# Mutating a nanobody against a Thermoprotei nucleotide-binding protein

The target is a nucleotide-binding protein from Thermoprotei: MQRKKTLRVLFDTNFLLLPARYNLNIIEGIADLLNSPYEPVVLYSTIRELRKLAERGGKIGRFSRLALKICEKLVILNDAEIEGDVDQKIVELATKLGLIVATNDVELRRKLREKGVSVIFFREKDRRLDIEGDPYYNK

The starting binder is a 113-residue nanobody: EVQLVESGGGVVQPGGSLRLSCVASRIDFDFYTMAWYRQTPGNQRDWLATIKNSGSARYADSVKGRFTVSRDNAKNTVYLQMNSLRPEDTALYYCRDSLGLYWGQGTLVTVSS

Predicted starting complex, target first:
């Protein structure tokens, strides 16, 4: 009997900028890292952050517009009812819903790990995705 | 090799204000979240504030309402405006990038009557 839990990965703003910065396929790379299919998700507030960045000139503007195209393929979580800044919303939703979080922010990673949330991050020096924590807690 | 240089520390009276600066070099500054920390002797570094490249900011409860973080991406600089300073704010203040790879040298703030 298949009662399989599909892993879900919540992407933060700066993680969604990595594909353009490093010519990466983060969707496929995460599937390889997890050795499993997963559902990629994004917060509405993260999309708003990207739209703000996309209004800028230069690389940040261009890469943010490409990140918004990636977001068209993602499941959007409505976070309008949650109080606080985007990072607080990420911690709250990931903890409550059992999401994995993809982020390169060390302080956000530390806070998520304190709550038992698994974190995917990109090692810029090695150009490699890695994970901290067990994504299959309570199988 | 990324460098982060903090400045603006000094001696102030309780209730006073200071503005700290952190200039980043050899980093694609627009892509990074920046953070401020402080450290007292014998203790771990305490996180104070984070500012995203979008300008959104987050604060530790201990400084919320008294400290404001801001950034000027054209100058590769992040700021910490500290108001209503107390003796307990005496510490060495550091900035850091969001990857956690680089620390500055710190700037000393002393609050004494």

On the target, the site combines a hydrophobic patch (Leu17, Ile60, Phe63) bordered by Arg21 and Lys59, the polar Asn14, and many acids, including Glu49, Asp87, Asp105, Glu107 and Glu124. The nanobody's CDR1 covers the patch, CDR2 faces Glu49 and Asp87, and CDR3 runs along Asn104 to Val106. Numbering is sequential in each chain, without an antibody scheme.

All structures and binding outcomes here are computed, not measured. Each mutant is made from and compared with the template, the best design so far.

## 1. p.Asp30Gly + p.Phe31Trp + p.Tyr32Arg

This CDR1 combination is a large predicted loss for binding. In the template, Phe31 sits on the hydrophobic patch and Tyr32 hydrogen-bonds to target Arg21 and Glu124. The mutant cannot be placed reliably, and no single mutation can be blamed.

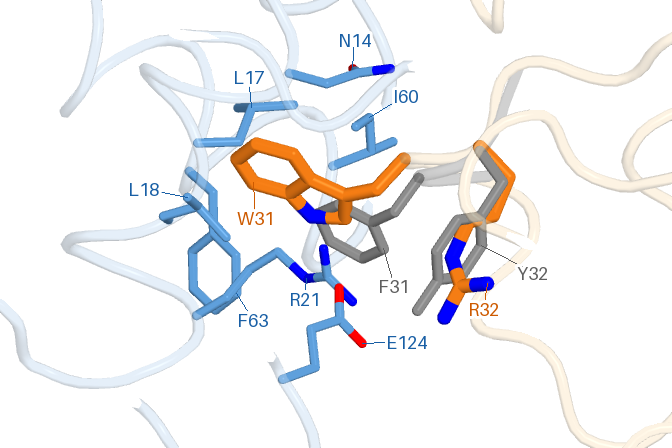
p.Phe31Trp + p.Tyr32Arg laid onto the template's pose, with old side chains gray, new ones orange, and target residues such as Arg21, Phe63 and Glu124 blue. Throughout, dashed lines are the polar contacts of just the one model drawn; the description keeps to bonds found in a majority of the models.

## 2. p.Phe31Tyr

Predicted binding after p.Phe31Tyr: sharply reduced. The binder's Phe31 nestles against target Leu17, Arg21, Lys59, Ile60 and Phe63, and adding a hydroxyl leaves no trustworthy pose. The patch may be particular about both shape and polarity.

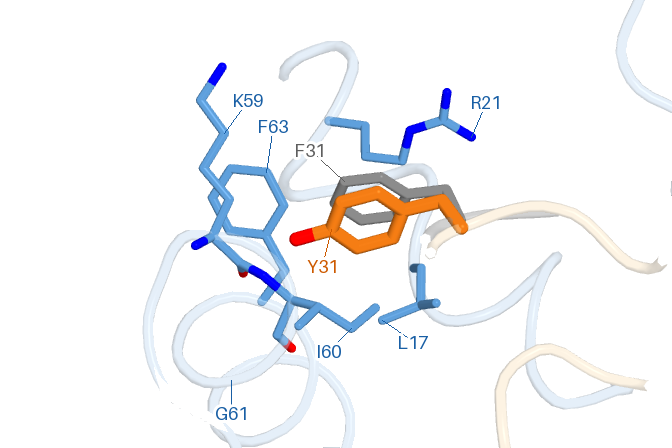
p.Phe31Tyr laid onto the template's pose, among target Leu17, Ile60 and Phe63.

## 3. p.Phe31Leu + p.Ser98Ala

If tested, this pair is expected to come out behind the template. It removes the ring from the hydrophobic patch and the hydroxyl from CDR3 Ser98, beside target Asp105. Either could matter, and the mutant's placement is uncertain.

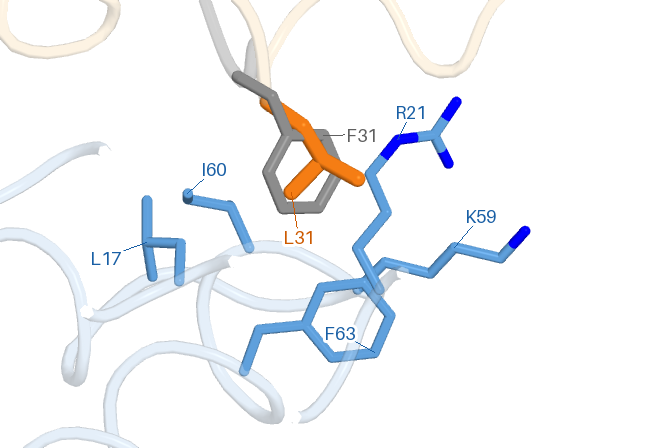
p.Phe31Leu with target Leu17, Ile60 and Phe63.

## 4. p.Arg96Phe + p.Leu99Asn

With these CDR3 mutations, predicted binding goes up. The binder's Arg96 lies near target Arg110, another positive charge, whereas Phe96 rests against target Val106. Asn99 only grazes target Asn104 and Glu124, which Leu99 contacts more fully. Trading repulsion for hydrophobic contact plausibly helps, though neither mutation is isolated. Both enter the template.

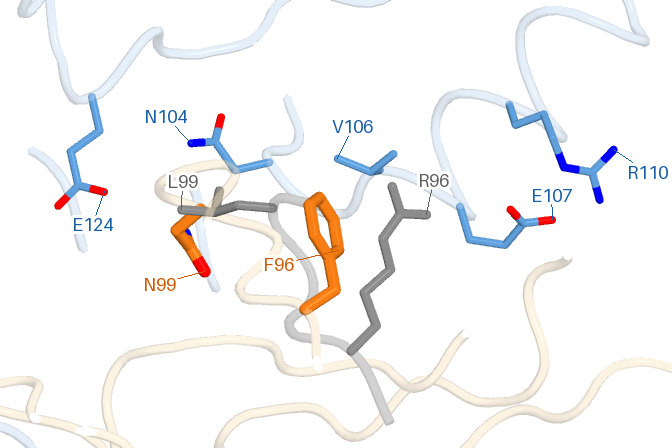
p.Arg96Phe + p.Leu99Asn with target Asn104, Val106, Arg110 and Glu124.

## 5. p.Thr33Asn

The predicted effect of p.Thr33Asn, judged against the template, is an improvement. In CDR1, Thr33 only brushes target Asn14 and Asp105, while Asn33 hydrogen-bonds to both, probably because its amide reaches farther. The backbone of binder Phe31 also gains a bond to Asn14. The mutation is kept.

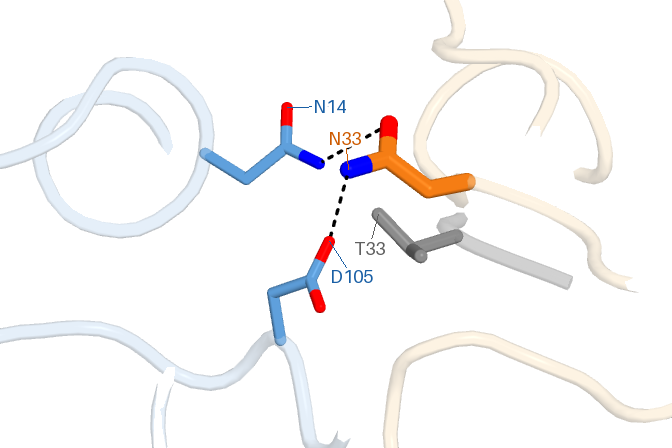
p.Thr33Asn with target Asn14 and Asp105.

## 6. p.Asn33Ser

For p.Asn33Ser, the predicted direction of binding is steeply downward. Serine may be too short to bridge target Asn14 and Asp105 as asparagine does, although there is no dependable pose to confirm this.

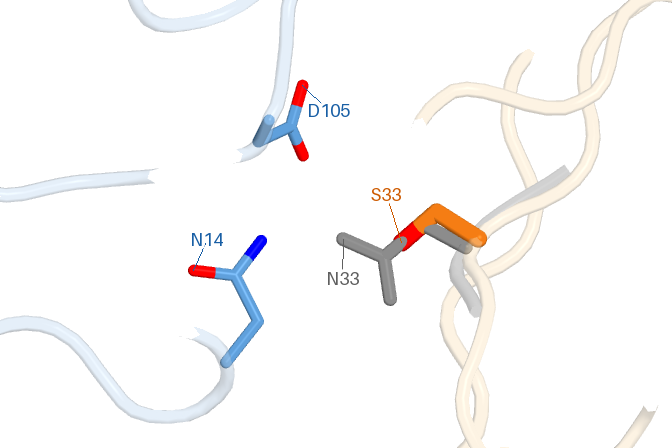
p.Asn33Ser with target Asn14 and Asp105.

## 7. p.Asn33Lys + p.Asn99Glu

This pair is a heavy predicted loss for binding. Lys33 forms salt bridges with target Asp87 and Asp105 but gives up the bond to Asn14, while Glu99 approaches the like-charged target Glu124. The binder's Tyr37, Trp47 and Phe96 also lose packing. New salt bridges need not outweigh costs elsewhere.

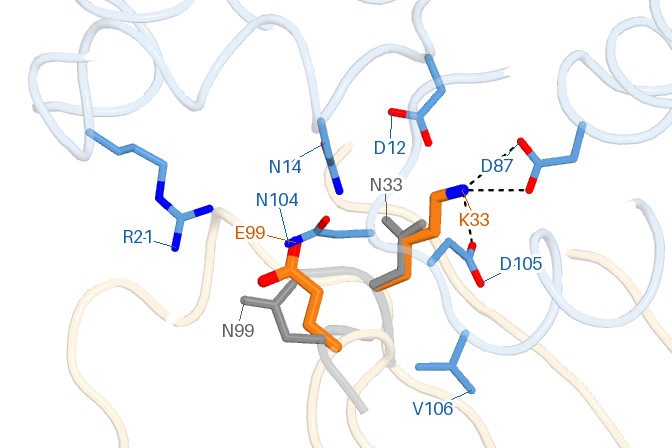
p.Asn33Lys + p.Asn99Glu with target Asn14, Asp87, Asn104 and Asp105.

## 8. p.Asn33Gln + p.Lys52Tyr

Modelled binding after these mutations: greatly reduced. In the template, CDR2 Lys52 pairs with target Glu49 and Asp87. Tyrosine lacks that charge, and glutamine may overshoot the spacing that suits Asn33. Without a credible pose, both explanations remain guesses.

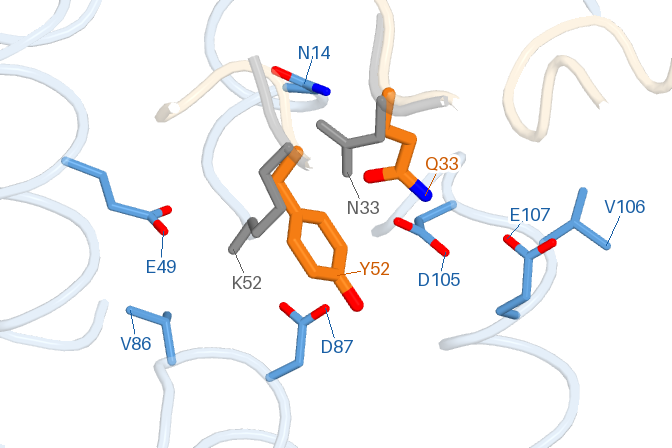
p.Asn33Gln + p.Lys52Tyr laid onto the template's pose, near target Asn14, Glu49, Asp87 and Asp105.

## 9. p.Tyr32Lys

If tested, p.Tyr32Lys is expected to come out far ahead of the template. Tyrosine's hydrogen bonds to target Arg21 and Glu124 give way to a salt bridge with Glu124, which apparently outweighs having the positive Arg21 nearby. The binder's Thr50 also gains a hydrogen bond to target Glu107. This mutant becomes the template.

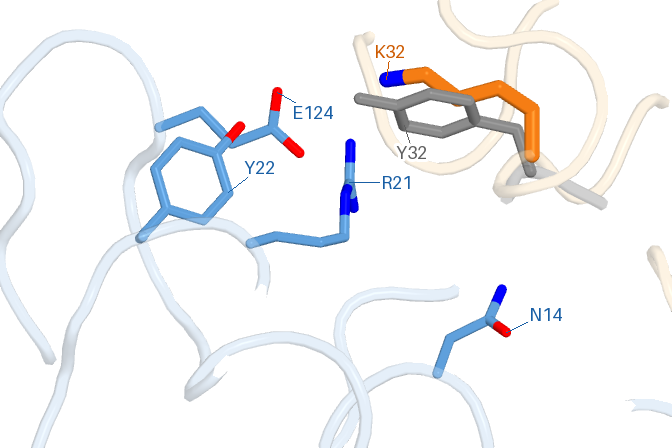
p.Tyr32Lys with target Arg21 and Glu124.

## 10. p.Asp28Met + p.Thr50Gln + p.Asn53Tyr

With this trio, predicted binding falls a long way. Tyr53 spreads over target Thr13, Asn14, Leu17 and Leu53, but Met28 forfeits a salt bridge to target Lys59, and Gln50 bonds to target Asp105 instead of Glu107. The binder's Lys52 also loses target Glu49. The added packing may not repay the lost charge pairs.

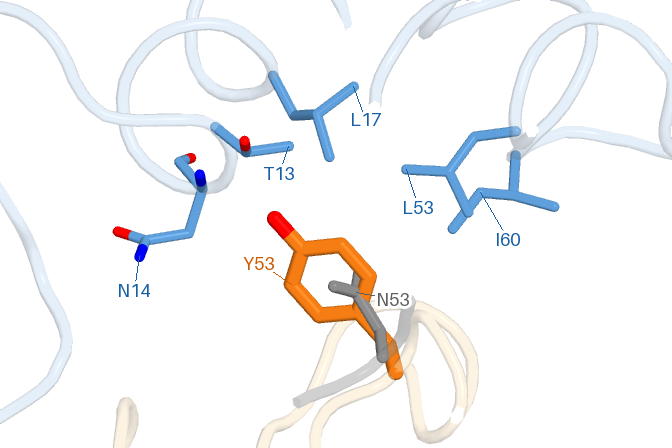
p.Asn53Tyr with target Thr13, Asn14, Leu17 and Leu53.

## 11. p.Ser98Ala

The computed effect of p.Ser98Ala alone is a large reduction in binding. The backbone hydrogen bond to target Val106 survives, but target Glu107 loses its bonds from binder Ser98 and Thr50. The hydroxyl seems to support a small polar network.

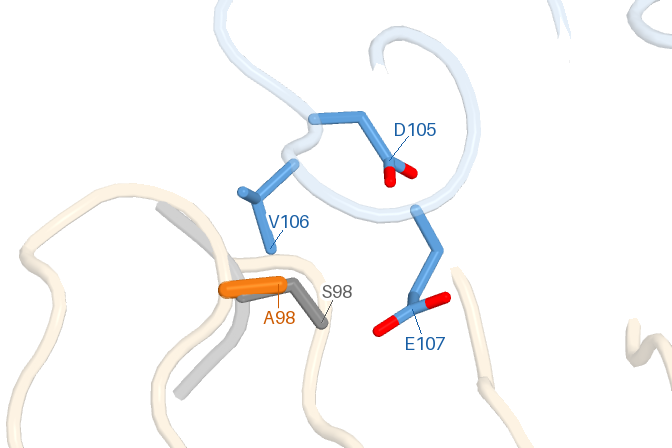
p.Ser98Ala with target Asp105, Val106 and Glu107.

## 12. p.Arg58Leu + p.Ser98Asp + p.Tyr102Arg

For this combination, predicted binding points sharply downward. Leu58 cannot keep arginine's salt bridges to target Asp87 and Asp105, and Asp98 sets a negative charge beside that same Asp105. Arg102 finds no stable partner. A poorer charge match is the likely cause.

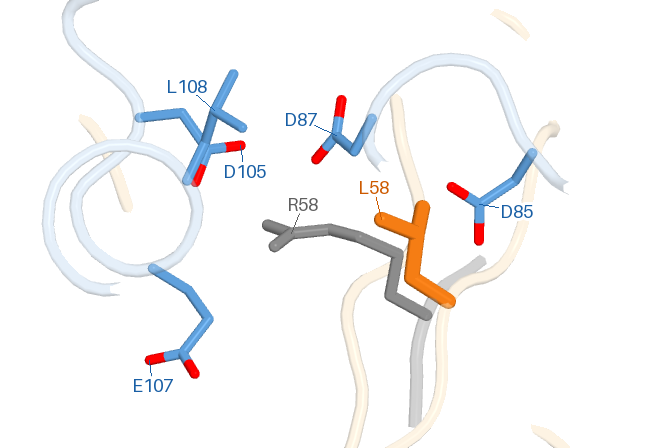
p.Arg58Leu with target Asp85, Asp87 and Asp105.

## 13. p.Phe96Tyr

The mutation p.Phe96Tyr is a predicted loss for binding. Both rings lean on target Val106, so the local contact does not explain it. Elsewhere, binder Thr50 loses target Glu107, and binder Asp28 switches from target Lys59 to Arg21.

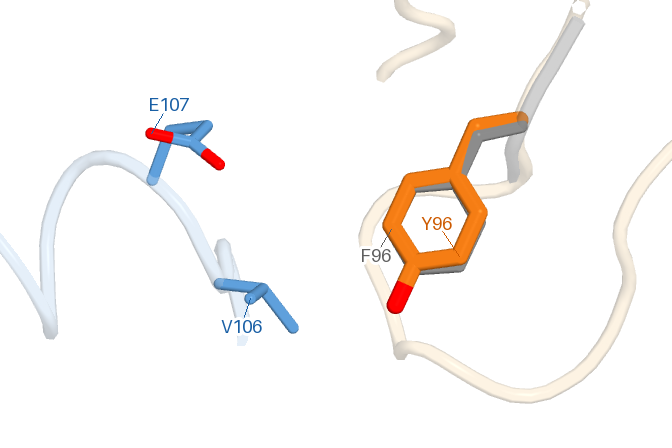
p.Phe96Tyr with target Val106 and Glu107.

## 14. p.Leu101Phe

Predicted binding after p.Leu101Phe: much reduced. Either side chain at this CDR3 position touches target Val106, but binder Thr50 and Ser54 lose their hydrogen bonds to target Glu107 and Glu49, respectively. The bulkier ring may shift how the nanobody sits.

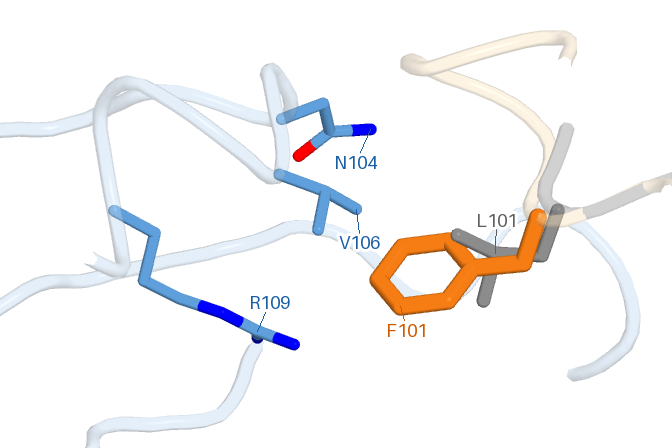
p.Leu101Phe with target Asn104, Val106 and Arg109.

## 15. p.Arg58Asn

If tested, p.Arg58Asn is expected to finish far behind the template. In CDR2, Asn58 hydrogen-bonds to target Asp87 and Lys111, but the salt bridges to Asp87 and Asp105 disappear, along with contacts elsewhere to target Glu107. As with Leu58, the missing positive charge probably matters.

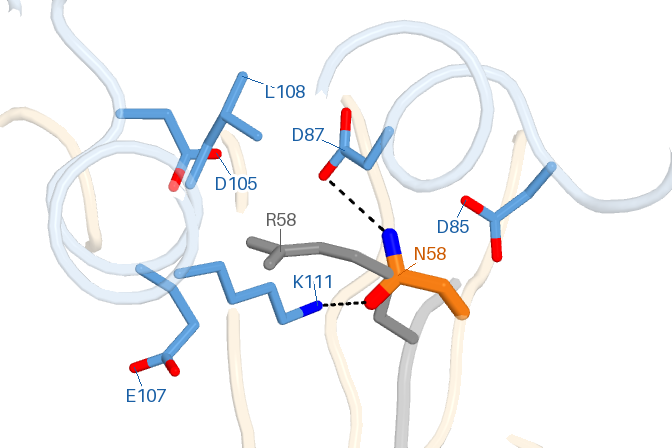
p.Arg58Asn with target Asp87, Asp105 and Lys111.

## 16. p.Asn53Asp

With p.Asn53Asp, predicted binding more or less stays put. The similarly shaped aspartate keeps this CDR2 residue's hydrogen bond to target Asn14 and its backbone bond to target Arg56, which may explain the tolerance. The template retains Asn53.

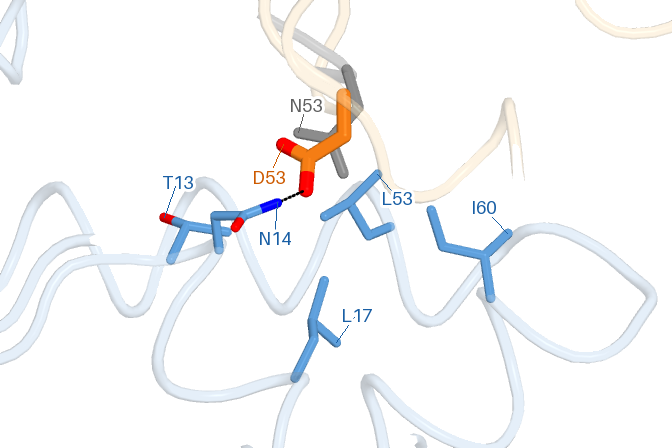
p.Asn53Asp with target Asn14, Leu17 and Leu53.

## 17. p.Asp30Val + p.Asn33Leu + p.Ser54Asp

The predicted effect of this trio on binding is an improvement. Val30 gives target Ile60 a hydrophobic neighbour, and Leu33 lies against target Asn14 and Asp105 without asparagine's hydrogen bonds. Asp54 trades a bond to target Glu49 for possible repulsion, but contacts target Leu53 and makes a backbone bond to Arg56. Credit cannot be divided, and all three are carried forward.

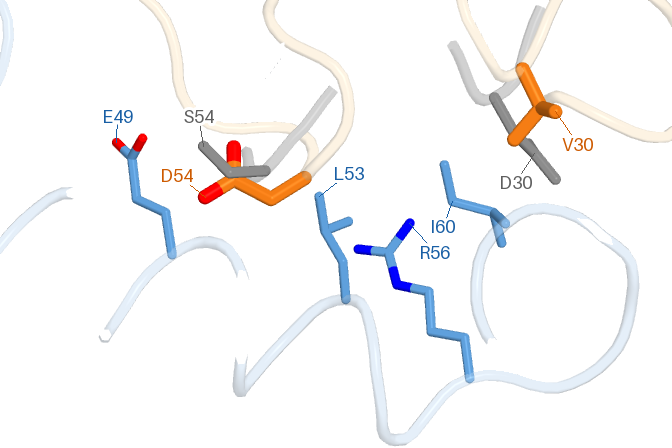
p.Asp30Val + p.Ser54Asp with target Glu49, Leu53, Arg56 and Ile60.

## 18. p.Leu101Met

For p.Leu101Met, predicted binding shows no clear direction. Like leucine, methionine only skims target Val106 and Lys125, and it adds just a faint touch on Arg109. The template keeps Leu101.

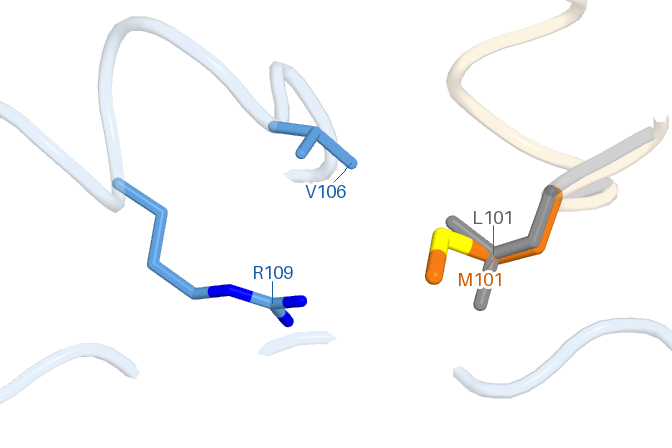
p.Leu101Met with target Val106 and Arg109.

## The resulting design

Mutant 17 is the best overall, with a confidently modelled interface and far better predicted binding than the start. It carries p.Asp30Val + p.Tyr32Lys + p.Thr33Leu + p.Ser54Asp + p.Arg96Phe + p.Leu99Asn.

Its sequence is: EVQLVESGGGVVQPGGSLRLSCVASRIDFVFKLMAWYRQTPGNQRDWLATIKNDGSARYADSVKGRFTVSRDNAKNTVYLQMNSLRPEDTALYYCFDSNGLYWGQGTLVTVSS

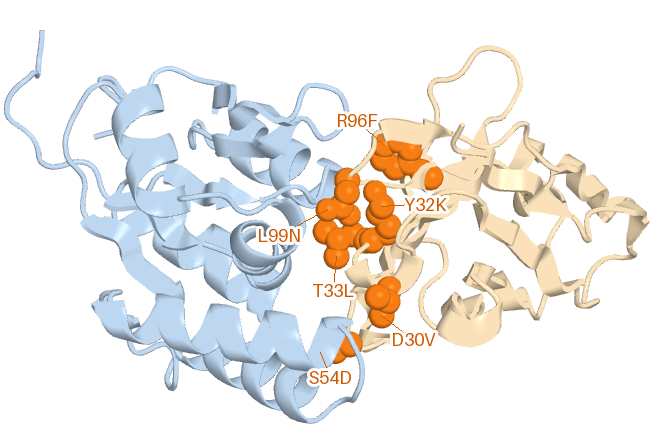
The whole final complex, with the target pale blue, the binder pale orange, and side chains that differ from the start as orange spheres.

## What this target wants from a binder

The predictions favor phenylalanine at binder position 31 on the hydrophobic patch, and positive side chains facing the target's acids: Lys32 toward Glu124, Arg58 toward Asp87 and Asp105, and probably Lys52 toward Glu49 and Asp87. In CDR3, they favor the hydroxyl of Ser98, and Phe96 against target Val106.

Binder position 33 seems to need a medium-sized side chain that reaches target Asn14 and Asp105. Asparagine helps on its own, while the similarly shaped leucine is supported only together with Val30 and Asp54. Position 53 accepts asparagine or aspartate, and 101 leucine or methionine.

The predictions disfavor tyrosine at 31 or 96, serine at 33, alanine at 98, phenylalanine at 101, and neutral replacements for Arg58. Acids at 98 or 99 also look unpromising, though they appear only in combinations. Extra contacts seem to be a poor bargain when they displace the interactions already holding the interface.